User: The target is riboflavin kinase from Dikarya: MTSRPSVVGPDAGPEAPYPLHMEGKVISGFGRGSKELGIPTANLPVDEAMTPWISDMASGVYFGYASLALPSEHPDAPSSASSNAAPQSGTEDALLSAEAPANPPFHIFPMVMSIGYNPFYKNEVRSAEVHVLHKFTADFYDVPMRLLILGFIREEKDYKSLEALIEDINFDCEVAKNSLAREAWAPEKGRVISGKDVGGHLDAQWLVRDA

The starting nanobody is: AVQLQASGGGFVQPGGSLRLSCAASGFTVDDYDMGWFRQAPGKEREFVSAISEGSGSTYYADSVKGRFTISRDNSKNTVYLQMNSLRAEDTATYYCARRIGFLGVSYQGAARVAVWGQGTQVTVSS

Structure prediction before any mutation:
Amino acid sequence: MTSRPSVVGPDAGPEAPYPLHMEGKVISGFGRGSKELGIPTANLPVDEAMTPWISDMASGVYFGYASLALPSEHPDAPSSASSNAAPQSGTEDALLSAEAPANPPFHIFPMVMSIGYNPFYKNEVRSAEVHVLHKFTADFYDVPMRLLILGFIREEKDYKSLEALIEDINFDCEVAKNSLAREAWAPEKGRVISGKDVGGHLDAQWLVRDA
Amino acid sequence: AVQLQASGGGFVQPGGSLRLSCAASGFTVDDYDMGWFRQAPGKEREFVSAISEGSGSTYYADSVKGRFTISRDNSKNTVYLQMNSLRAEDTATYYCARRIGFLGVSYQGAARVAVWGQGTQVTVSS
Repeated sequence: MTSRPSVVGPDAGPEAPYPLHMEGKVISGFGRGSKELGIPTANLPVDEAMTPWISDMASGVYFGYASLALPSEHPDAPSSASSNAAPQSGTEDALLSAEAPANPPFHIFPMVMSIGYNPFYKNEVRSAEVHVLHKFTADFYDVPMRLLILGFIREEKDYKSLEALIEDINFDCEVAKNSLAREAWAPEKGRVISGKDVGGHLDAQWLVRDA
Repeated sequence: AVQLQASGGGFVQPGGSLRLSCAASGFTVDDYDMGWFRQAPGKEREFVSAISEGSGSTYYADSVKGRFTISRDNSKNTVYLQMNSLRAEDTATYYCARRIGFLGVSYQGAARVAVWGQGTQVTVSS
């Protein structure tokens, strides 16, 4: 049958309504069941008061970037030399006043995600399930996550088999990777994506901002 | 080997109750999103209920909400379905299932099932 496009969105960059912003804490790391299939996901609680746009979105698969404030002891937290940490805001006096910034730096990764309805709250509450395109070596819980949502890949659908579902998810991931590789879709110079500096012109400041 | 063994089916009159059990081997039920599906003769399998990994949040199809309760006992590595106020329409083979997370698929779809158990028959008849 006819295959879907391998790249979505205009080469010149995301168009309205994108980019969309969403954030919350990862309640449970990337679900243990889905790791066996190579597609671990994390649930991000949705607060519709904070994300009013989500009620207007189609149920389906989206792509963009995620950022995670991984604890410094997490094996996938890179050294501070490559950090996207926000600039220091204080003077020398602030450094002497018992500084204790409890906020680890946010690390940026490409991602695919689904927007749907949360089955554990009345079918009127939206849900977000995120697959970060990075292979984490340890679980994490209660980690702040931010999403910069840049485009739509496909609608939610039913599948005849698990194999058909996995095939579509793997292709969604390829579409995301191909789409984000374009210059207008890659973060501005100086941002580190999966540990690598990229040379695009997408504004990614929101992903790494001070809370 | 990963296996799910469902049991506890039987014959019951309308308004009656049954408790289904799903004993798991080869994995820990607390680590996975677990669910129950059912299939009446000549129909496709349909979603009944699910219990999430870790937290134990529960979800029910509208047709069974308020009558059925899913639960688990981690010490016995077993998932249960307590079925109360049974109706003739609940007659079906019931299947325990280990599920995967949400990525562009409807929550209730059978395609989300990675491992199926053997079925147990529930018959509700006057």

Where does it sit?

Advisor: Its CDR3 lies across the target's strands and reaches the helical residues Leu37, Leu165 and Ile169. CDR1 meets the target's charged Arg32 and Glu36, while CDR2 rests on target Pro119 and Phe120. Numbering is sequential along each chain, with no antibody scheme. All structures and outcomes here come from prediction, not from measurement.

User: What does Gly101→Leu in CDR3 do?

Advisor: It underperforms the starting design, our reference, in silico. The glycine only grazes target Ser34, Thr41 and Glu129, and the leucine variant cannot be placed reliably. There may be no room for a large side chain, or the loop may need glycine's flexibility.

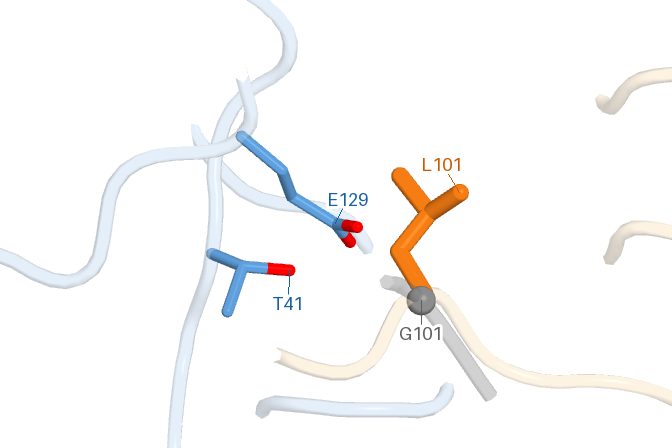
Gly101→Leu, with the old residue gray, the new one orange, and target Thr41 and Glu129 blue. Each close-up shows one of several predicted models, with close polar atoms joined by dashes; some don't hold up in repeat predictions, and the text doesn't count them.

User: And Val105→Gly/Ser106→Pro, further along that loop?

Advisor: Predicted affinity is essentially unchanged, so the reference stays. Glycine gives up most of valine's packing against target Tyr159 and Leu165. Proline trades serine's hydrogen bond to target Asp158 for packing against Glu156 and Asp158. A loss and a gain could be cancelling.

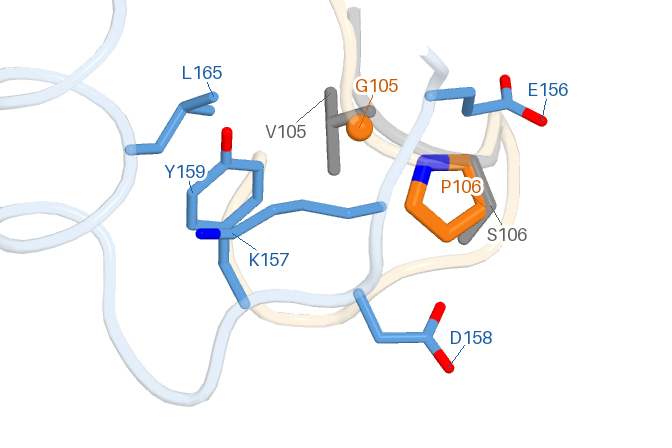
Val105→Gly/Ser106→Pro beside target Glu156, Asp158, Tyr159 and Leu165.

User: What about Phe102→Leu/Tyr107→Ile?

Advisor: The pair scores below the reference. These CDR3 rings lie against target Glu129 and Pro119, respectively. With both replaced by aliphatic side chains, no dependable complex emerges, and neither substitution can be singled out.

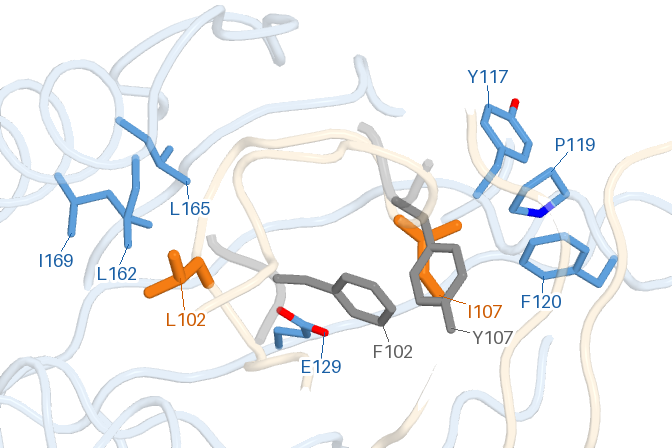
Phe102→Leu/Tyr107→Ile with target Pro119, Glu129, Leu165 and Ile169.

User: How does Arg98→Tyr fare, at the base of CDR3?

Advisor: It comes out about level in the prediction and is not kept. The salt bridge to target Glu36 becomes a hydrogen bond, and the nanobody shifts, gaining contacts with target Phe120 and Tyr121 while losing some with Asp158 and Tyr159. The positive charge here appears replaceable.

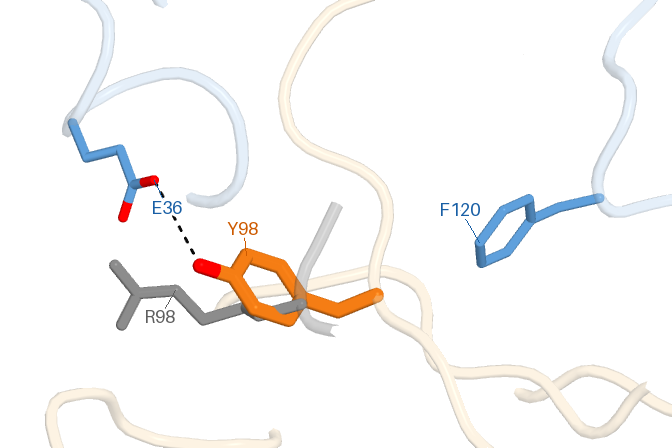
Arg98→Tyr with target Glu36 and Phe120.

User: What happens with Leu103→Ile in CDR3?

Advisor: The predicted effect is neutral, leaving the reference in place. Leucine contacts target His131 and Ile169, with a backbone hydrogen bond to Arg154. Isoleucine instead meets target Thr41, Val61, Met113, Val130 and His131. This largely hydrophobic surface seems to accept either shape.

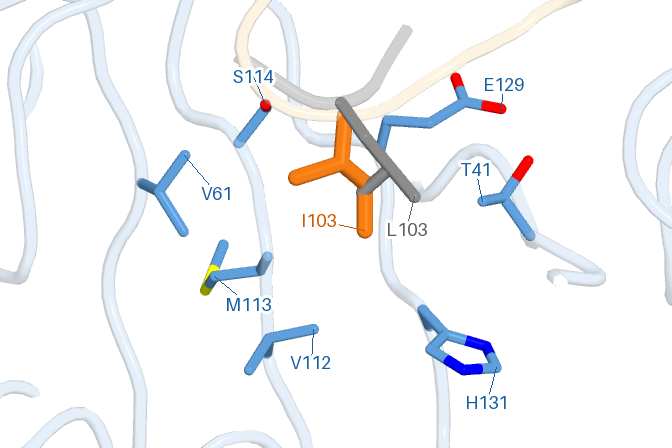
Leu103→Ile among target Thr41, Val61, Met113 and His131.

User: And Ala50→Val in CDR2?

Advisor: Predicted affinity decreases. Alanine has no persistent contact with the target, and the valine variant has no trustworthy placement, so contacts do not explain the result.

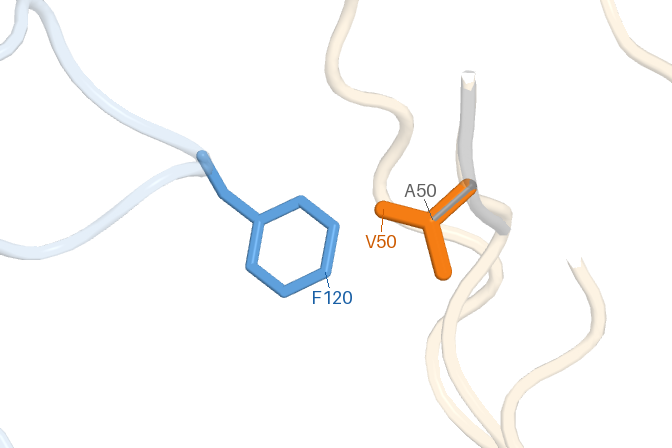
Ala50→Val overlaid on the reference pose, with target Phe120.

User: What about Ala50→Phe instead?

Advisor: This also comes out behind in the prediction, again without a reliable pose. Both replacements are larger than alanine, which suggests that space is limited here, perhaps within the nanobody itself.

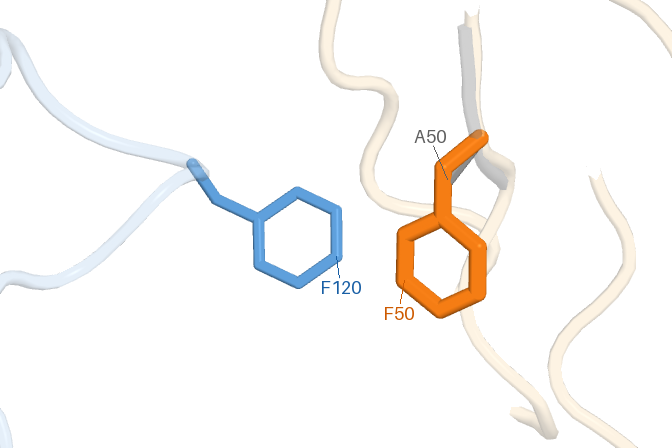
Ala50→Phe overlaid on the reference pose, with target Phe120.

User: How does Ser52→Leu/Val105→Gly compare?

Advisor: It underperforms in silico. Ser52 in CDR2 has no steady partner, whereas Val105 rests against target Tyr159 and Leu165. Losing that hydrophobic contact is a plausible cost, but the variant's placement is uncertain and the leucine could also contribute.

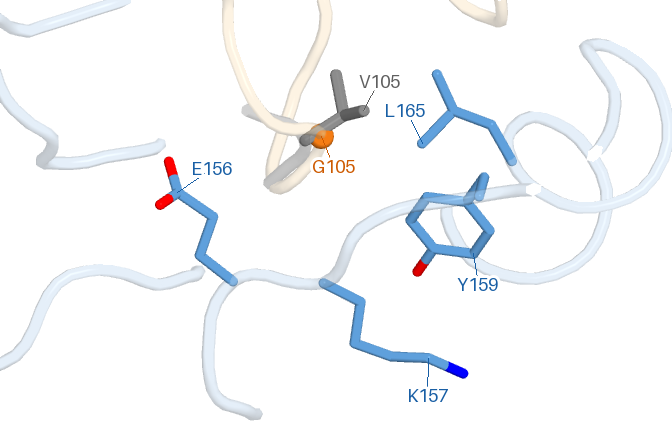
Val105→Gly with target Glu156, Lys157, Tyr159 and Leu165.

User: And Leu103→Gln/Tyr107→Val?

Advisor: The predicted effect is negative, so the start remains the reference. Glutamine puts a polar amide where leucine meets target His131 and Ile169, and valine removes the ring lying on target Pro119. Either could hurt, and there is no convincing model of the complex to distinguish them.

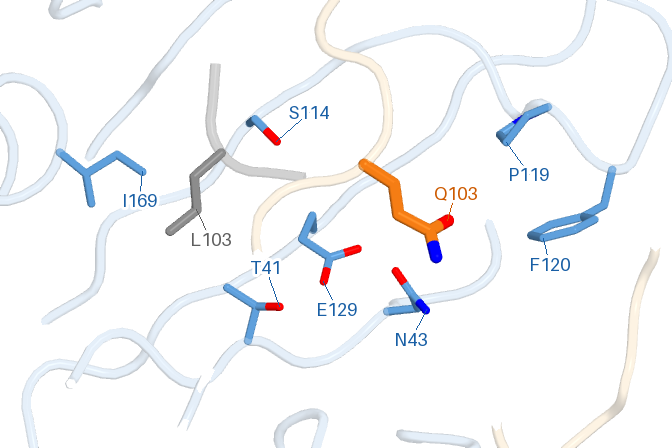
Leu103→Gln overlaid on the reference pose, with target Thr41, Ser114, Glu129 and Ile169.

User: What does Phe102→Leu/Gly109→Ser do in CDR3?

Advisor: It outperforms the start in silico and becomes the reference. Phenylalanine lies against the target's charged Glu129, whereas leucine settles among Ile39, Leu165 and Ile169, a more natural setting for a hydrocarbon. Ser109 brushes target Asp158 and Tyr159, where glycine has no lasting contact. Neither substitution is tested alone, but since Leu102 is tolerated here, its earlier setback may reflect the pairing with Ile107.

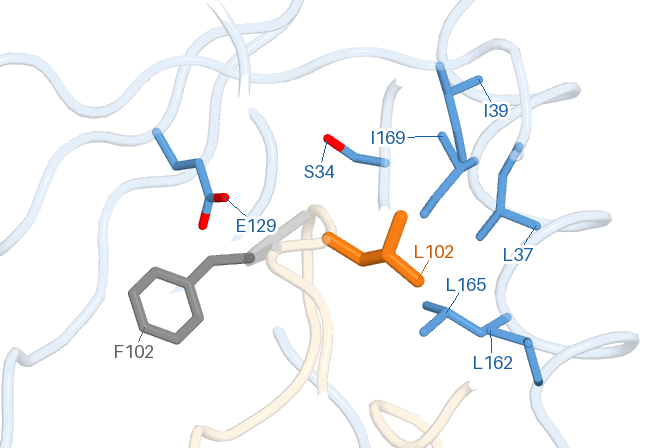
Phe102→Leu among target Ile39, Glu129, Leu165 and Ile169.

User: What about Val113→Trp/Ala114→Tyr, also in CDR3?

Advisor: This step scores below the new reference. Both original residues only skim target Leu162. Tryptophan reaches target Phe120, and tyrosine covers Leu37 and Leu162. However, binder Asp31 loses its salt bridge to target Arg32, binder Tyr32 its hydrogen bond to Glu36, and binder Ile100 its packing against Leu37. The added bulk seems to displace more useful contacts.

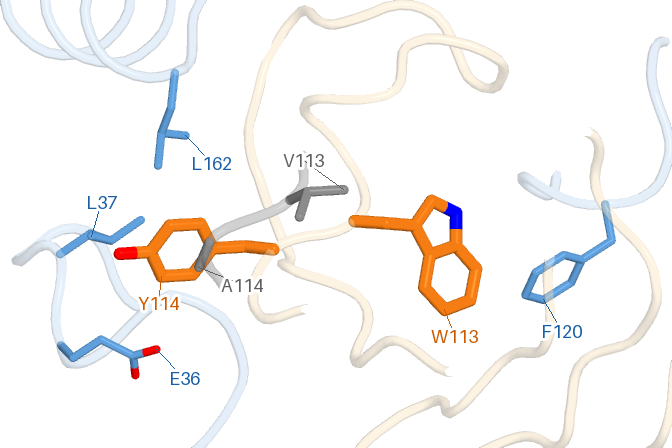
Val113→Trp/Ala114→Tyr with target Glu36, Leu37, Phe120 and Leu162.

User: And Ser106→Pro by itself?

Advisor: Predicted affinity increases greatly, and this becomes the reference. By this stage serine only lightly touches target Glu156, Lys157 and Asp158, while proline packs against Glu156. The binder also loses contacts with target Thr41 and Ser114, so contacts alone hardly explain the size of the gain. Proline restricts the backbone and may hold CDR3 in a suitable shape. In the earlier pair, Val105→Gly may have masked this benefit, though the background differs too.

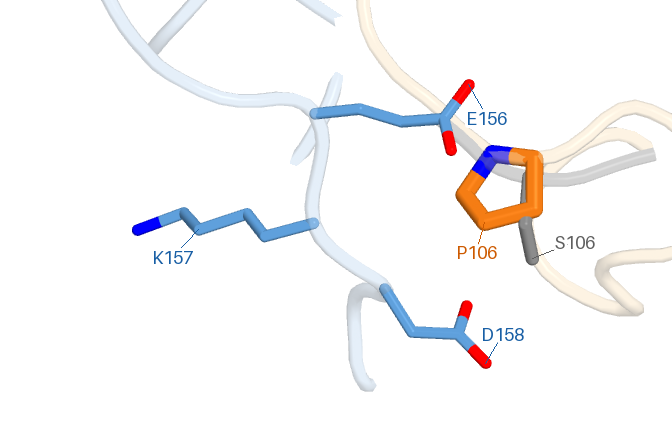
Ser106→Pro beside target Glu156, Lys157 and Asp158.

User: How does Asp31→Tyr/Val113→Leu fare, spanning CDR1 and CDR3?

Advisor: It comes out far behind in the prediction. Tyrosine lies against target Ser28, Arg32 and Tyr141 but cannot form aspartate's salt bridge to Arg32. Leucine makes fuller contact with target Leu162. The nanobody moves, separating its Tyr32 from target Glu36 and its Tyr59 from target Pro119. The lost charge pair may help set the orientation, although this step does not isolate it.

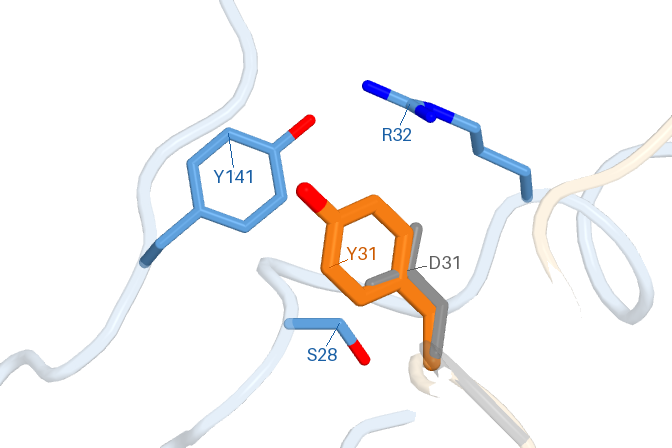
Asp31→Tyr with target Ser28, Arg32 and Tyr141, the reference binder overlaid on the new pose.

User: What happens with Tyr59→His/Leu103→Ile?

Advisor: The pair scores above the reference and replaces it. In CDR2, tyrosine rests on target Pro119 and Phe120; the smaller histidine contacts Asn118 and Pro119 and hydrogen-bonds to the Pro119 backbone. Isoleucine keeps leucine's current contacts with target Val112, Met113, Ser114, Glu129 and Ile169, but not Val130 or His131. Binder Gly104 also regains a backbone hydrogen bond to target Ser114. Leu103→Ile alone is neutral in the starting design, which points tentatively to histidine or to the combination.

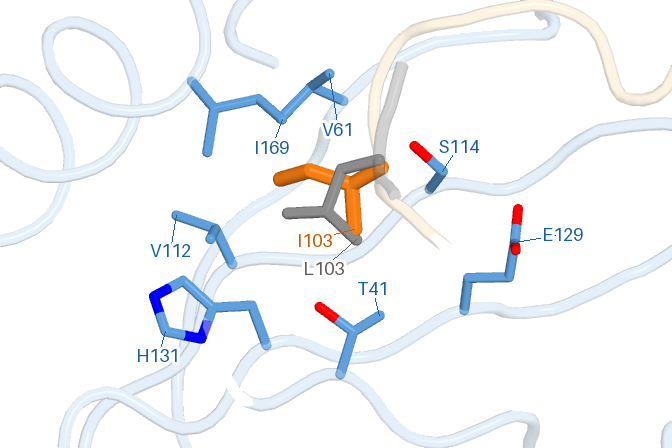
Leu103→Ile among target Val112, Ser114, Glu129, His131 and Ile169.

User: And Tyr32→Trp/Gly104→Lys, in CDR1 and CDR3?

Advisor: The predicted effect is strongly negative, and the reference stands. Tyr32 lies against target Arg32, Gly33 and Glu36 and hydrogen-bonds to Glu36, while the Gly104 backbone bonds to target Ser114, Arg154 and Lys157. The variant cannot be placed with confidence. Tryptophan lacks tyrosine's hydroxyl, and lysine adds bulk and positive charge near basic target residues, so either could be responsible.

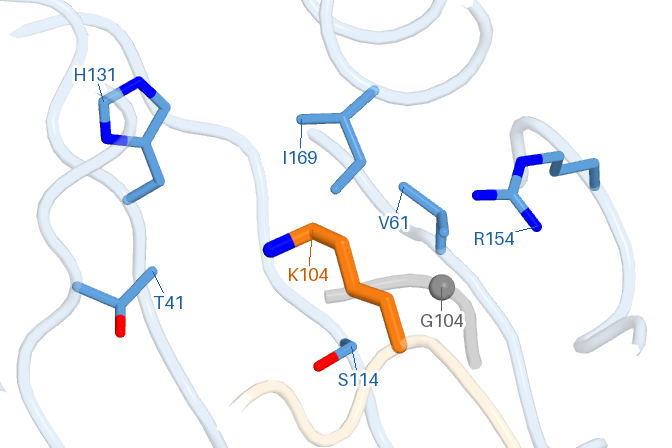
Gly104→Lys with target Ser114, His131, Arg154 and Ile169.

User: Which design ranks highest overall?

Advisor: The one carrying Tyr59→His/Phe102→Leu/Leu103→Ile/Ser106→Pro/Gly109→Ser, which far outperforms the start in silico and has a confidently modelled interface.

Its sequence is: AVQLQASGGGFVQPGGSLRLSCAASGFTVDDYDMGWFRQAPGKEREFVSAISEGSGSTHYADSVKGRFTISRDNSKNTVYLQMNSLRAEDTATYYCARRIGLIGVPYQSAARVAVWGQGTQVTVSS

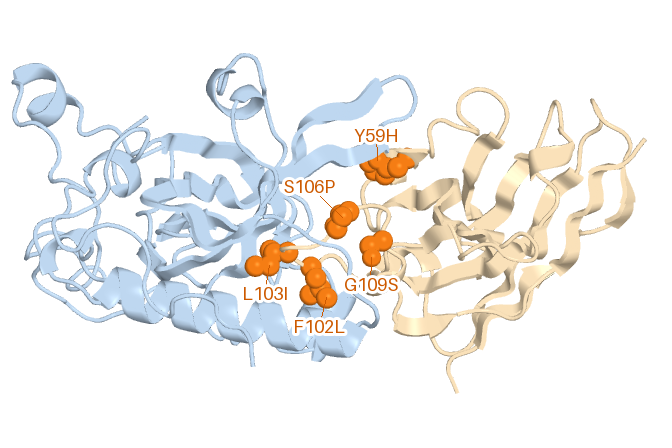
The whole complex, with the target pale blue, the binder pale orange and side chains that differ from the start as orange spheres.

User: What does this target want from a binder?

Advisor: The predictions favor a CDR3 with medium-sized aliphatic side chains: Ile100 against target Leu37, Leu102 among target Leu37, Ile39, Leu165 and Ile169, isoleucine or leucine at 103 on the strands, and Val105 against target Tyr159 and Leu165. They favor keeping glycine at 101 and at 104, where the backbone makes hydrogen bonds. Proline at 106, beside target Glu156 and Lys157, gives the clearest individual gain.

Around that core, the preferred design pairs Asp31 with target Arg32, Tyr32 with target Glu36, Ser109 with target Asp158 and Arg112 with target Glu129, and sets His59 and Tyr107 on target Pro119.

The predictions disfavor larger side chains at binder positions 50 and 101. On the weaker evidence of paired substitutions, they also argue against large aromatics at 113 and 114, a polar residue at 103, lysine at 104, removing the side chain at 105 or the ring at 107, and trading CDR1's polar contacts for bulk.